# Tuning a nanobody against a Flavobacteriales DUF5678 protein

The starting design is a 125-residue nanobody that sets all three of its CDR loops against a DUF5678 domain-containing protein from a Flavobacteriales bacterium. Every structure and outcome here is computed, and nothing has been measured.

Target: MEKDFEYYLKNKKELKQKFGGSFLIIQNQNILNSLPSFKEAVHYLSSKQGDFLIQEINEEVDSQTTVLSL

Starting nanobody: QVQLVETGGGLVQTGGSLRLSCKASGRTSDILEVGWFRQAPGKERDFVAKILWNIGRATYADSVKGRFTISRDNASNMVYLLMNNLKPEDTAVYYCAASSPGRINSYSAEDYDYWGQGTQVTVSS

Structure prediction before any mutation:
Amino acid sequence: MEKDFEYYLKNKKELKQKFGGSFLIIQNQNILNSLPSFKEAVHYLSSKQGDFLIQEINEEVDSQTTVLSL
Amino acid sequence: QVQLVETGGGLVQTGGSLRLSCKASGRTSDILEVGWFRQAPGKERDFVAKILWNIGRATYADSVKGRFTISRDNASNMVYLLMNNLKPEDTAVYYCAASSPGRINSYSAEDYDYWGQGTQVTVSS
Repeated sequence: MEKDFEYYLKNKKELKQKFGGSFLIIQNQNILNSLPSFKEAVHYLSSKQGDFLIQEINEEVDSQTTVLSL
Repeated sequence: QVQLVETGGGLVQTGGSLRLSCKASGRTSDILEVGWFRQAPGKERDFVAKILWNIGRATYADSVKGRFTISRDNASNMVYLLMNNLKPEDTAVYYCAASSPGRINSYSAEDYDYWGQGTQVTVSS
């Protein structure tokens, strides 16, 4: 979990360039998917098992970070 | 378990246009990115263009920027490659490929898990 947030921080510039304007789903330091909204990200995960980081990717300082355990 | 099928290849003269299509089926919800690669005789597969499946952001190789356009249709699970102003050096077998969860950058063929059969594009002088 902390490793996934560290993965995000380490790659933040590149992730913003590629996935900006979306919600990025990270598990075990891998990108599972990128969805246009938080609701769609949660829906994508509804059939999955485990711990997930959902990271809002935007140009602003106040991006949302959510940890979801299923 | 994603299946990809390319169509739209053919013979065209220099300066002409073609549109390639890639139909995805199976577990398409797990696709992160779809890309087009091409392989000329005696060469390795080279990156052409890619698009993020769910958000539609596209990336192009420098050699095709301004001439090729990748797009997708959410409703039909289709990805398209519109190729304009074709040149003889564009002659190759074109492959559609899909990446599953993985790395940030998928410019290399080894980063893609699912591949179509390929469609031949031949650009005559």

Numbering runs sequentially along each chain, with no antibody scheme. The binder's CDR1 lies by the target's Ile31 and Asn33 and reaches Tyr44 and Lys48. CDR2 covers the target's Phe19, Ser22, Leu35 and Pro36, while CDR3 rests against a helix at Tyr7, Asn11, Glu14 and Leu15. All three loops meet the target's Lys18.

Each step alters the best design so far, the incumbent, and is judged against it.

## 1. Does Asn105Ser bind better or worse?

Worse, by prediction. The binder's Asn105, in CDR3, has no steady contact with the target, yet with serine there the complex cannot be placed reliably. Contacts don't explain this, though asparagine may help shape the loop. The starting design stays.

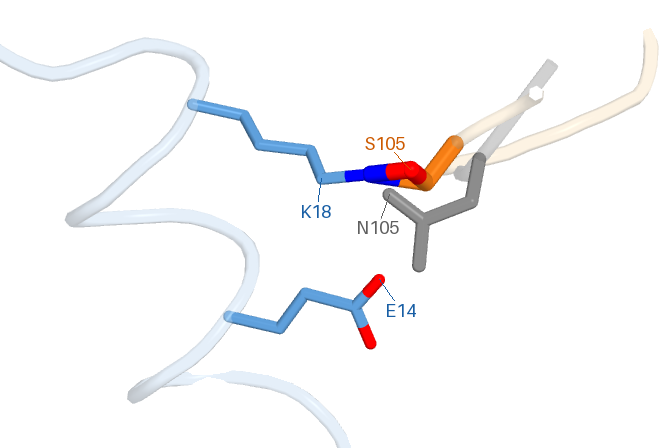
Asn105Ser near the target's Glu14 and Lys18, with the old side chain gray, the new one orange and target residues blue. In every panel, a dashed line is a polar contact in that particular model; some don't hold up in repeat predictions, and the text doesn't count them.

## 2. Do Ile55Trp and Arg103Trp gain or lose affinity?

Neither: predicted affinity is about the same, but the nanobody sits differently. In CDR2, Ile55 lay against the target's Ser22 and Pro36, whereas Trp55 meets Lys39, Val42, His43 and Ser46, hydrogen-bonding to His43. In CDR3, Arg103 only grazed the target's Ile31, whereas Trp103 finds Phe5, Leu53, Thr65 and Val67, pairing backbones with Thr65. The big rings seem to favor another surface without improving the fit. Neither is kept.

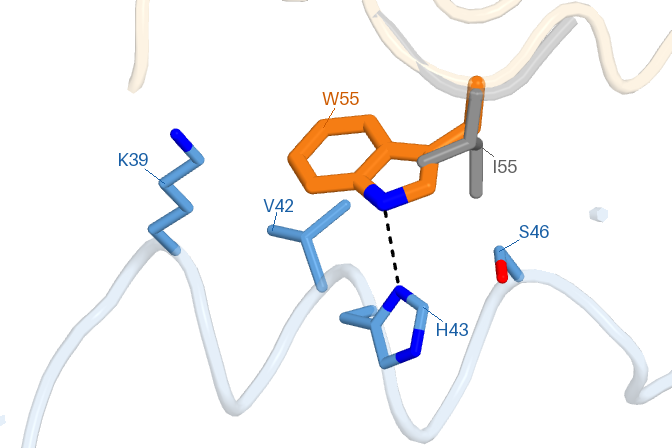
Ile55Trp by the target's Lys39, Val42, His43 and Ser46, with the old binder laid onto the new pose.

## 3. Is the effect of Ser29Tyr with Arg103Ser positive, negative or null?

Positive, in the model. CDR1's Ser29 made a backbone hydrogen bond to the target's Asn33. Tyr29 instead leans on the target's Tyr44 and hydrogen-bonds to its backbone, while the binder's Ile31 takes over the link to Asn33. Ser103 only brushes the target's Lys18 and Ile31, and the binder's Arg57 stops packing against Lys18.

Aromatic contact is an appealing explanation, but so is shedding positive charge near a lysine, and this step cannot separate them. Both changes enter the incumbent.

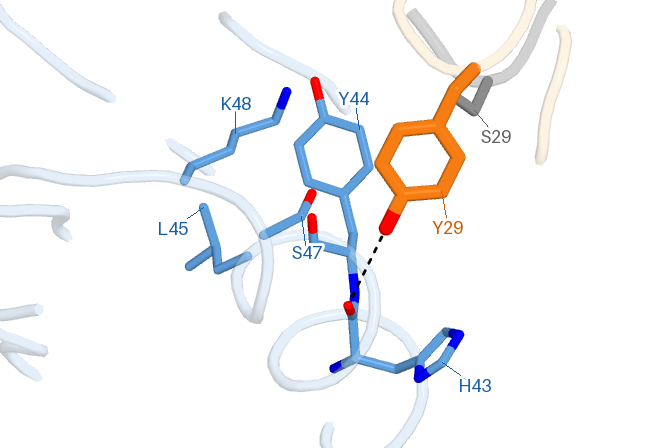
Ser29Tyr beside the target's His43, Tyr44, Ser47 and Lys48.

## 4. What happens to binding with Ile55Ala?

Predicted binding deteriorates. The binder's Ile55 covers the target's Ser22, Leu35 and Pro36, which alanine hardly reaches. A methyl group is probably too small for this largely nonpolar patch. The binder's Arg57 also shifts its backbone bond from the target's Lys18 to Gln17, and Tyr29 loses its packing with Tyr44. Isoleucine stays.

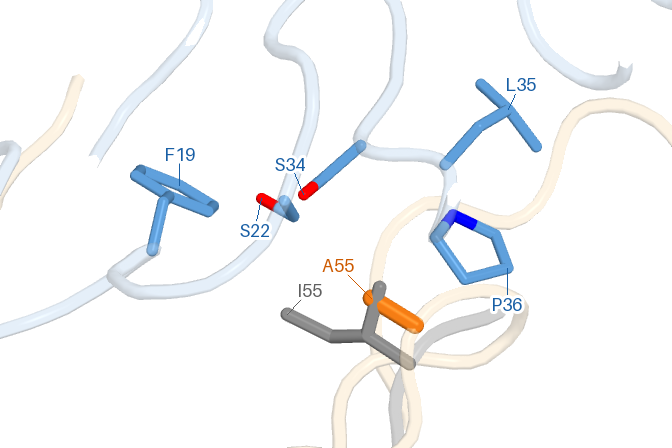
Ile55Ala facing the target's Ser22, Ser34, Leu35 and Pro36.

## 5. What is the effect of Arg57Gln with Ile104His?

Negative, and the predicted loss is large. CDR2's Arg57 hydrogen-bonded to the backbone of the target's Lys18 and Gly20. CDR3's Ile104 lay against the target's Asn11, Glu14 and Leu15, with its own backbone bonded to Lys18. The variant has no trustworthy pose, so there are no new contacts to compare, and neither change can be blamed alone. Both are dropped.

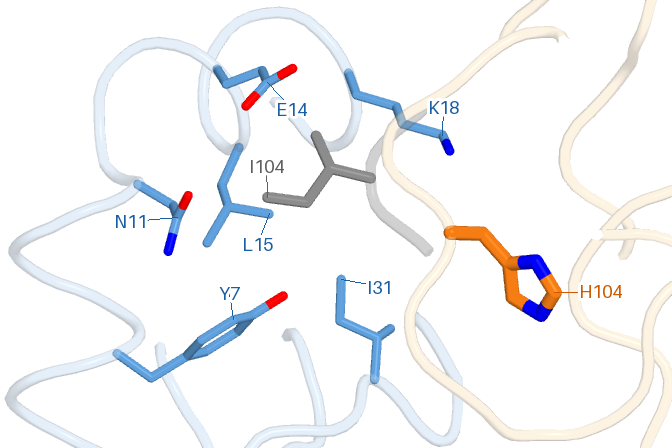
Ile104His among the target's Tyr7, Asn11, Glu14, Leu15 and Lys18.

## 6. Would Leu52Phe bind better or worse than the incumbent?

It is expected to bind worse. CDR2's Leu52 nestles against the target's Lys18 and Phe19, and phenylalanine keeps only Phe19. Lys18 loses its salt bridge to the binder's Glu33 and its hydrogen bond to Ser106, engaging Asn105 and Tyr107 instead. The larger ring plausibly disturbs a well-accommodated lysine. Leucine remains.

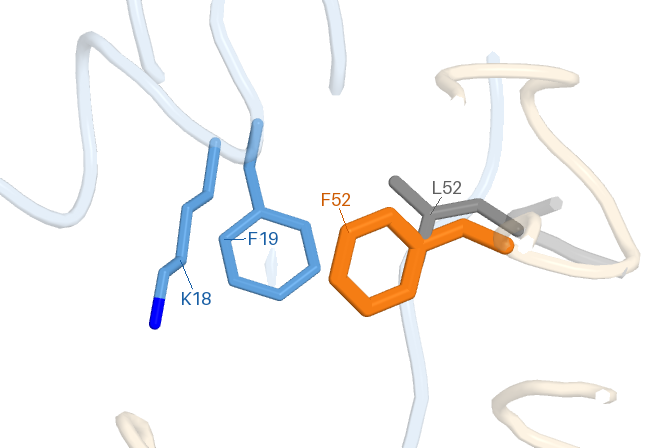
Leu52Phe next to the target's Lys18 and Phe19.

## 7. Does Asp30Leu gain or lose affinity?

It loses predicted affinity. CDR1's Asp30 forms a salt bridge with the target's Lys48, while leucine only skims Lys48 and Asn33. The binder's Ser106 also lets go of the target's Lys18. A hydrocarbon cannot answer a positive charge, which likely accounts for the loss. Aspartate stays.

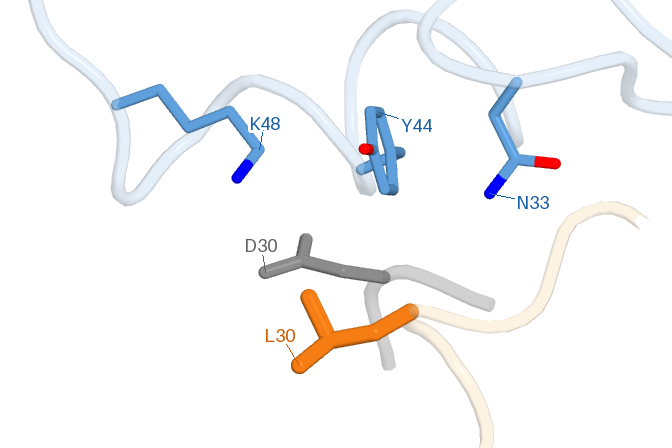
Asp30Leu near the target's Asn33, Tyr44 and Lys48.

## 8. Is Ile104Pro positive, negative or null?

The computed effect is negative. Proline keeps no lasting target contact, giving up isoleucine's packing with the target's Asn11, Glu14 and Leu15 and its backbone bond to Lys18. The binder's Ser106 loses Lys18 too. Proline restricts the backbone, so it may bend CDR3 out of a useful shape. The incumbent stands.

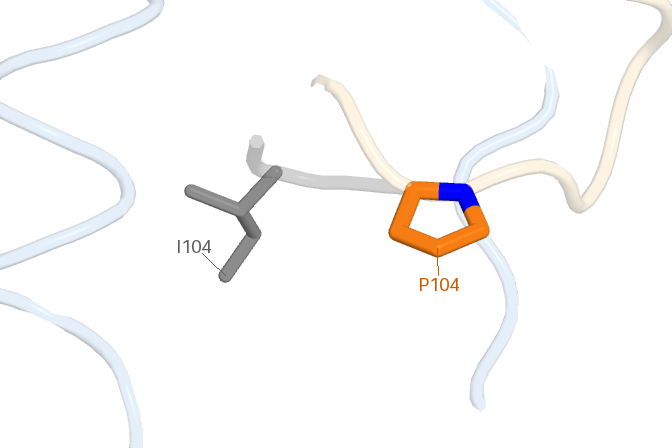
Ile104Pro, with the old binder laid onto the new pose.

## 9. What happens when the binder carries Lys50Gln and Ile55Val?

Binding is predicted to improve. CDR2's Lys50 held a positive charge close to the target's Lys18, whereas neutral glutamine makes only glancing contact. Val55 keeps the target's Ser22, Leu35 and Pro36 and adds Ser34. The binder's Arg57 gains contact with Phe19 and the Gln17 backbone, though Ile104 loses its backbone bond to Lys18.

Relieved repulsion and a snugger fit could each contribute. Both changes carry forward.

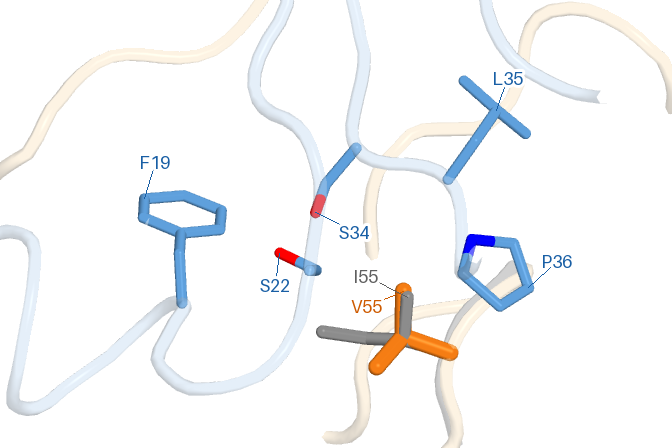
Ile55Val against the target's Phe19, Ser22, Ser34, Leu35 and Pro36.

## 10. What do Leu52Gly and Val55Ile do to binding?

The modelled effect is strongly negative. With no side chain, Gly52 abandons the target's Lys18 and Phe19. Ile55 reaches Phe19 but gives up Ser34, and the binder's Arg57 loses its bonds to the Gln17 and Lys18 backbone. Earlier incumbents carried Ile55, so the gap at 52 is the likelier cause, though it is not tested alone. Neither is kept.

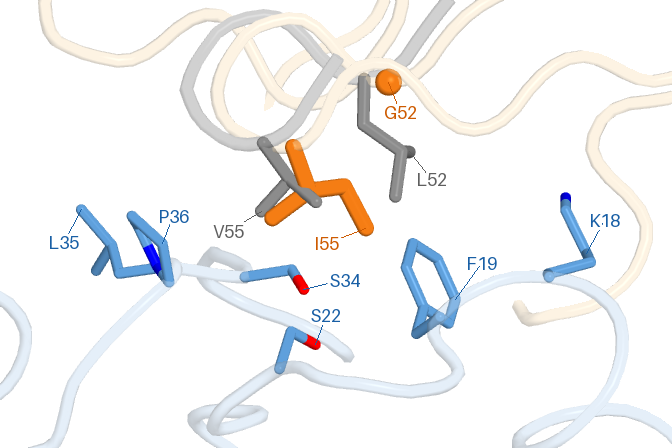
Leu52Gly and Val55Ile by the target's Lys18, Phe19, Ser22, Leu35 and Pro36.

## 11. With Tyr29Gly and Asn54Ser, does the nanobody bind more tightly or more weakly?

Far more weakly, the prediction says. Gly29 has no ring to lay against the target's Tyr44. CDR2's Asn54 hydrogen-bonded to the target's Asn33 and rested on Leu35, but the shorter serine scarcely reaches either. The binder's Arg57 also loses the target's Gly20. Trimming both side chains seems to leave this region poorly covered, and the pair is discarded.

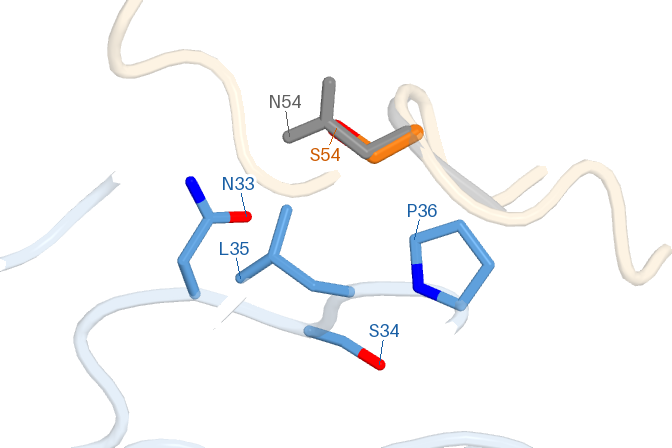
Asn54Ser near the target's Asn33, Ser34, Leu35 and Pro36.

## 12. Is affinity gained or lost with Ile31Trp and Gly102Leu?

It is lost, by prediction. The binder's Ile31 had a backbone bond to the target's Asn33, and Trp31 holds no stable contact. CDR3's Gly102 paired backbones with the target's Ile31, whereas Leu102 presses its side chain against Phe19, Ile31, Asn33 and Ser34. The binder's Leu32 and Pro101 lose packing along the same strand. Added bulk may crowd out a close backbone fit. Both changes are dropped.

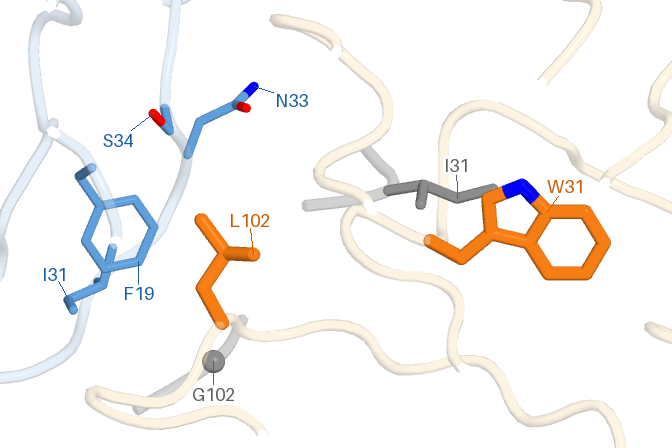
Gly102Leu and Ile31Trp with the target's Phe19, Ile31, Asn33 and Ser34.

## 13. Is Ile104His alone positive, negative or null?

Essentially null, as modelled. Histidine leaves the target's Tyr7, Asn11, Glu14 and Leu15 and just brushes Asn30, while the binder's Tyr107 settles against Lys18. Isoleucine's packing therefore looks dispensable here. That casts suspicion on Arg57Gln in step 5, although the incumbent has changed since. Ile104 is retained.

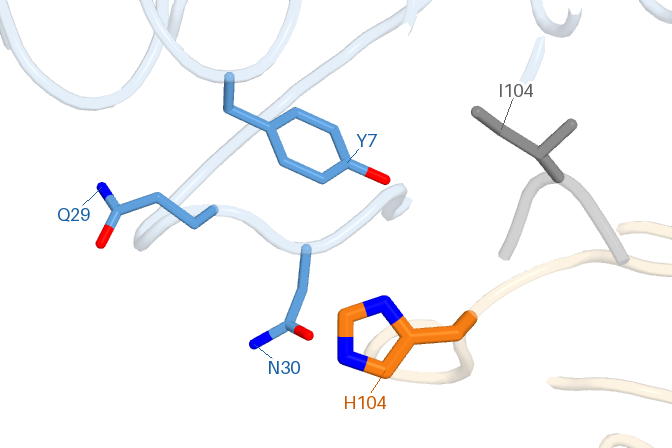
Ile104His near the target's Tyr7, Gln29 and Asn30, with the old binder laid onto the new pose.

## 14. What happens to binding with Asp30Asn and Leu52Lys?

Predicted binding deteriorates sharply, and no dependable pose emerges. Asp30 had bonded to the target's Tyr44 and Lys48, and asparagine lacks the charge for a salt bridge. Lys52 brings a positive charge to where leucine lay against the target's Lys18 and Phe19. Either could hurt, and neither is kept.

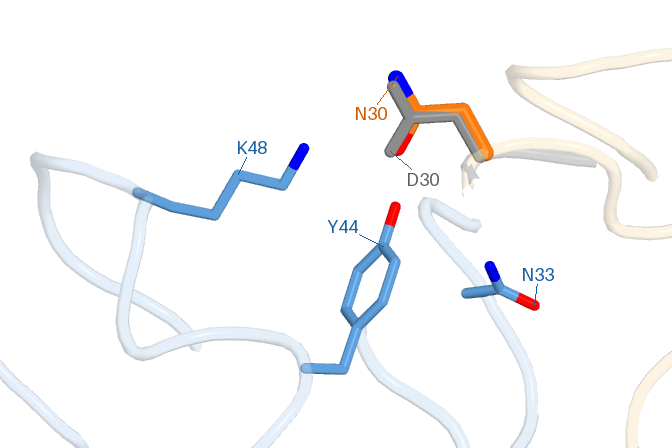
Asp30Asn by the target's Asn33, Tyr44 and Lys48, with the variant laid onto the earlier design's pose.

## 15. What is the effect of Asn54Tyr?

Positive, according to the prediction. Tyrosine gives up asparagine's hydrogen bond to the target's Asn33 and spreads across Asn33, Leu35 and Tyr44. The binder's Arg57 loses Phe19 and Gly20, and its Leu32 loses Ser34. Covering the nonpolar surface between the target's strand and helix apparently outweighs those losses. Tyr54 joins the incumbent.

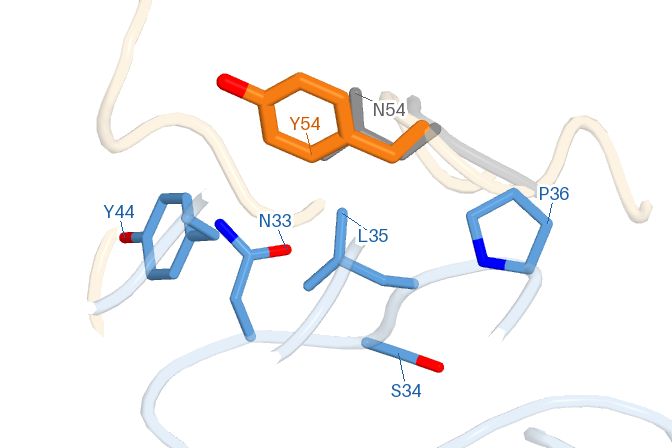
Asn54Tyr beside the target's Asn33, Leu35, Pro36 and Tyr44.

## 16. Would Tyr29Met with Gly102Tyr bind better or worse?

Much worse, as computed. Methionine preserves neither tyrosine's packing with the target's Tyr44 nor its hydrogen bond there. Tyr102 exchanges the backbone pairing with the target's Ile31 for a hydrogen bond to Lys18, and the binder's Ser103 loses its backbone bond to that lysine. With both loops disturbed, the blame cannot be divided. The incumbent holds.

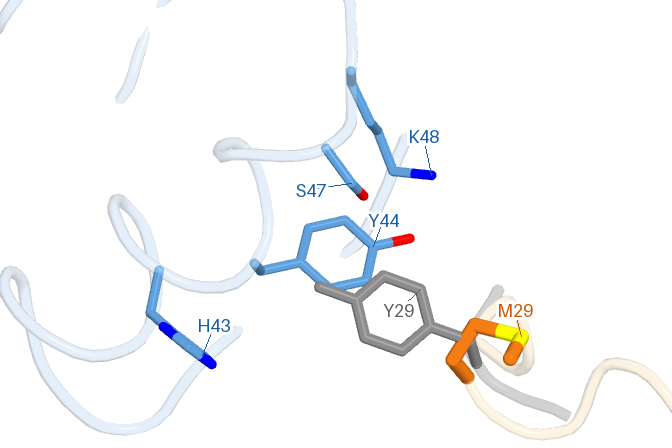
Tyr29Met near the target's His43, Tyr44, Ser47 and Lys48.

## 17. Do Ile31Leu and Leu32Ile gain or lose affinity?

Neither: predicted affinity is about level. The binder's Leu31 keeps the backbone bond to the target's Asn33. Its Ile32 still lies against the target's Ile31 and Asn33, adding the target's Leu32. Swapping these isomers preserves size and greasiness, which seems sufficient in this part of CDR1. The changes are not adopted.

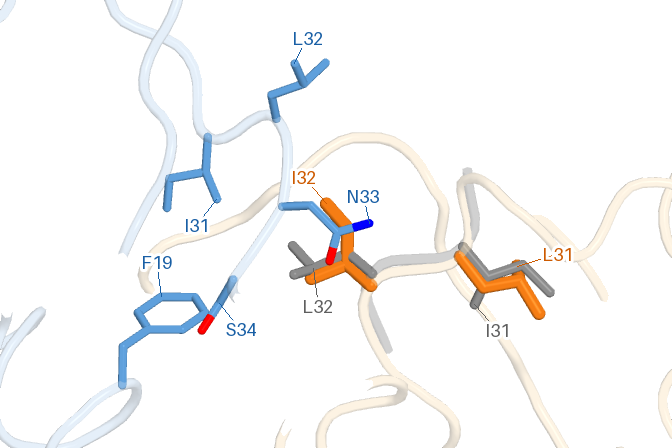
Ile31Leu and Leu32Ile along the target's Ile31, Leu32, Asn33 and Ser34.

## 18. Is the effect of Tyr29Ser with Leu32Phe positive, negative or null?

Negative, by a wide predicted margin. Ser29 hardly reaches the target's Tyr44, and the binder's Asp30 loses its hydrogen bond to that residue too. Phe32 keeps the target's Ile31 and Asn33 and adds Phe19, but the extra contact does not rescue the pair. Neither is kept.

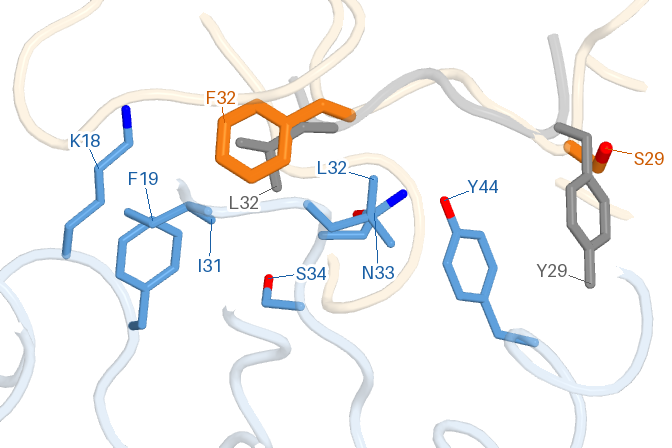
Tyr29Ser and Leu32Phe with the target's Phe19, Ile31, Asn33 and Tyr44.

## What this target wants

The best design is the incumbent from step 15, carrying Ser29Tyr, Lys50Gln, Asn54Tyr, Ile55Val and Arg103Ser. It is predicted to bind far better than the start, with moderate confidence in the modelled interface.

Final nanobody: QVQLVETGGGLVQTGGSLRLSCKASGRTYDILEVGWFRQAPGKERDFVAQILWYVGRATYADSVKGRFTISRDNASNMVYLLMNNLKPEDTAVYYCAASSPGSINSYSAEDYDYWGQGTQVTVSS

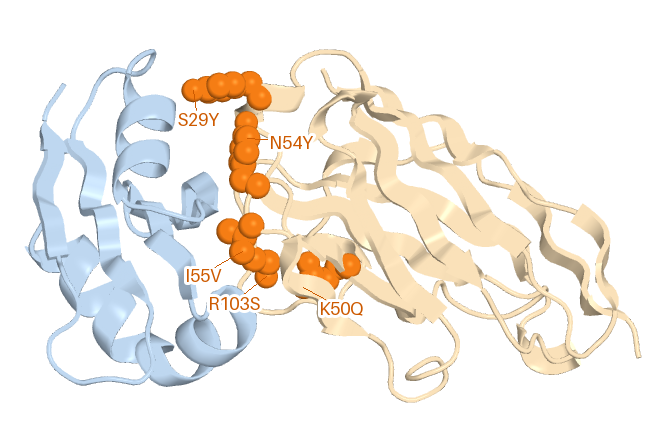
The whole final complex, with the target pale blue, the binder pale orange and side chains that differ from the start as orange spheres.

The predictions favor tyrosines at binder positions 29 and 54, both against the target's Tyr44. Tyr54 helps by itself. The case for Tyr29 is indirect: every variant replacing it fares far worse, but each carries another change.

They also favor acids at binder positions 30 and 33, facing the target's Lys48 and Lys18, and neutral residues at 50 and 103, though those swaps come only in pairs. Medium-sized aliphatic side chains suit 52 and 55, with leucine over the target's Phe19 and valine over Leu35 and Pro36.

Close backbone contact appears valuable too, through the binder's Arg57 at the target's helix end and its Ile31 and Gly102 along the strand. Binder positions 31 and 32 accept an isomer swap, and 104 accepts histidine.

The predictions argue against leucine at 30, phenylalanine at 52, alanine at 55, proline at 104 and serine at 105. More tentatively, they discourage bulk at 102 and positive charge beside the target's Lys18.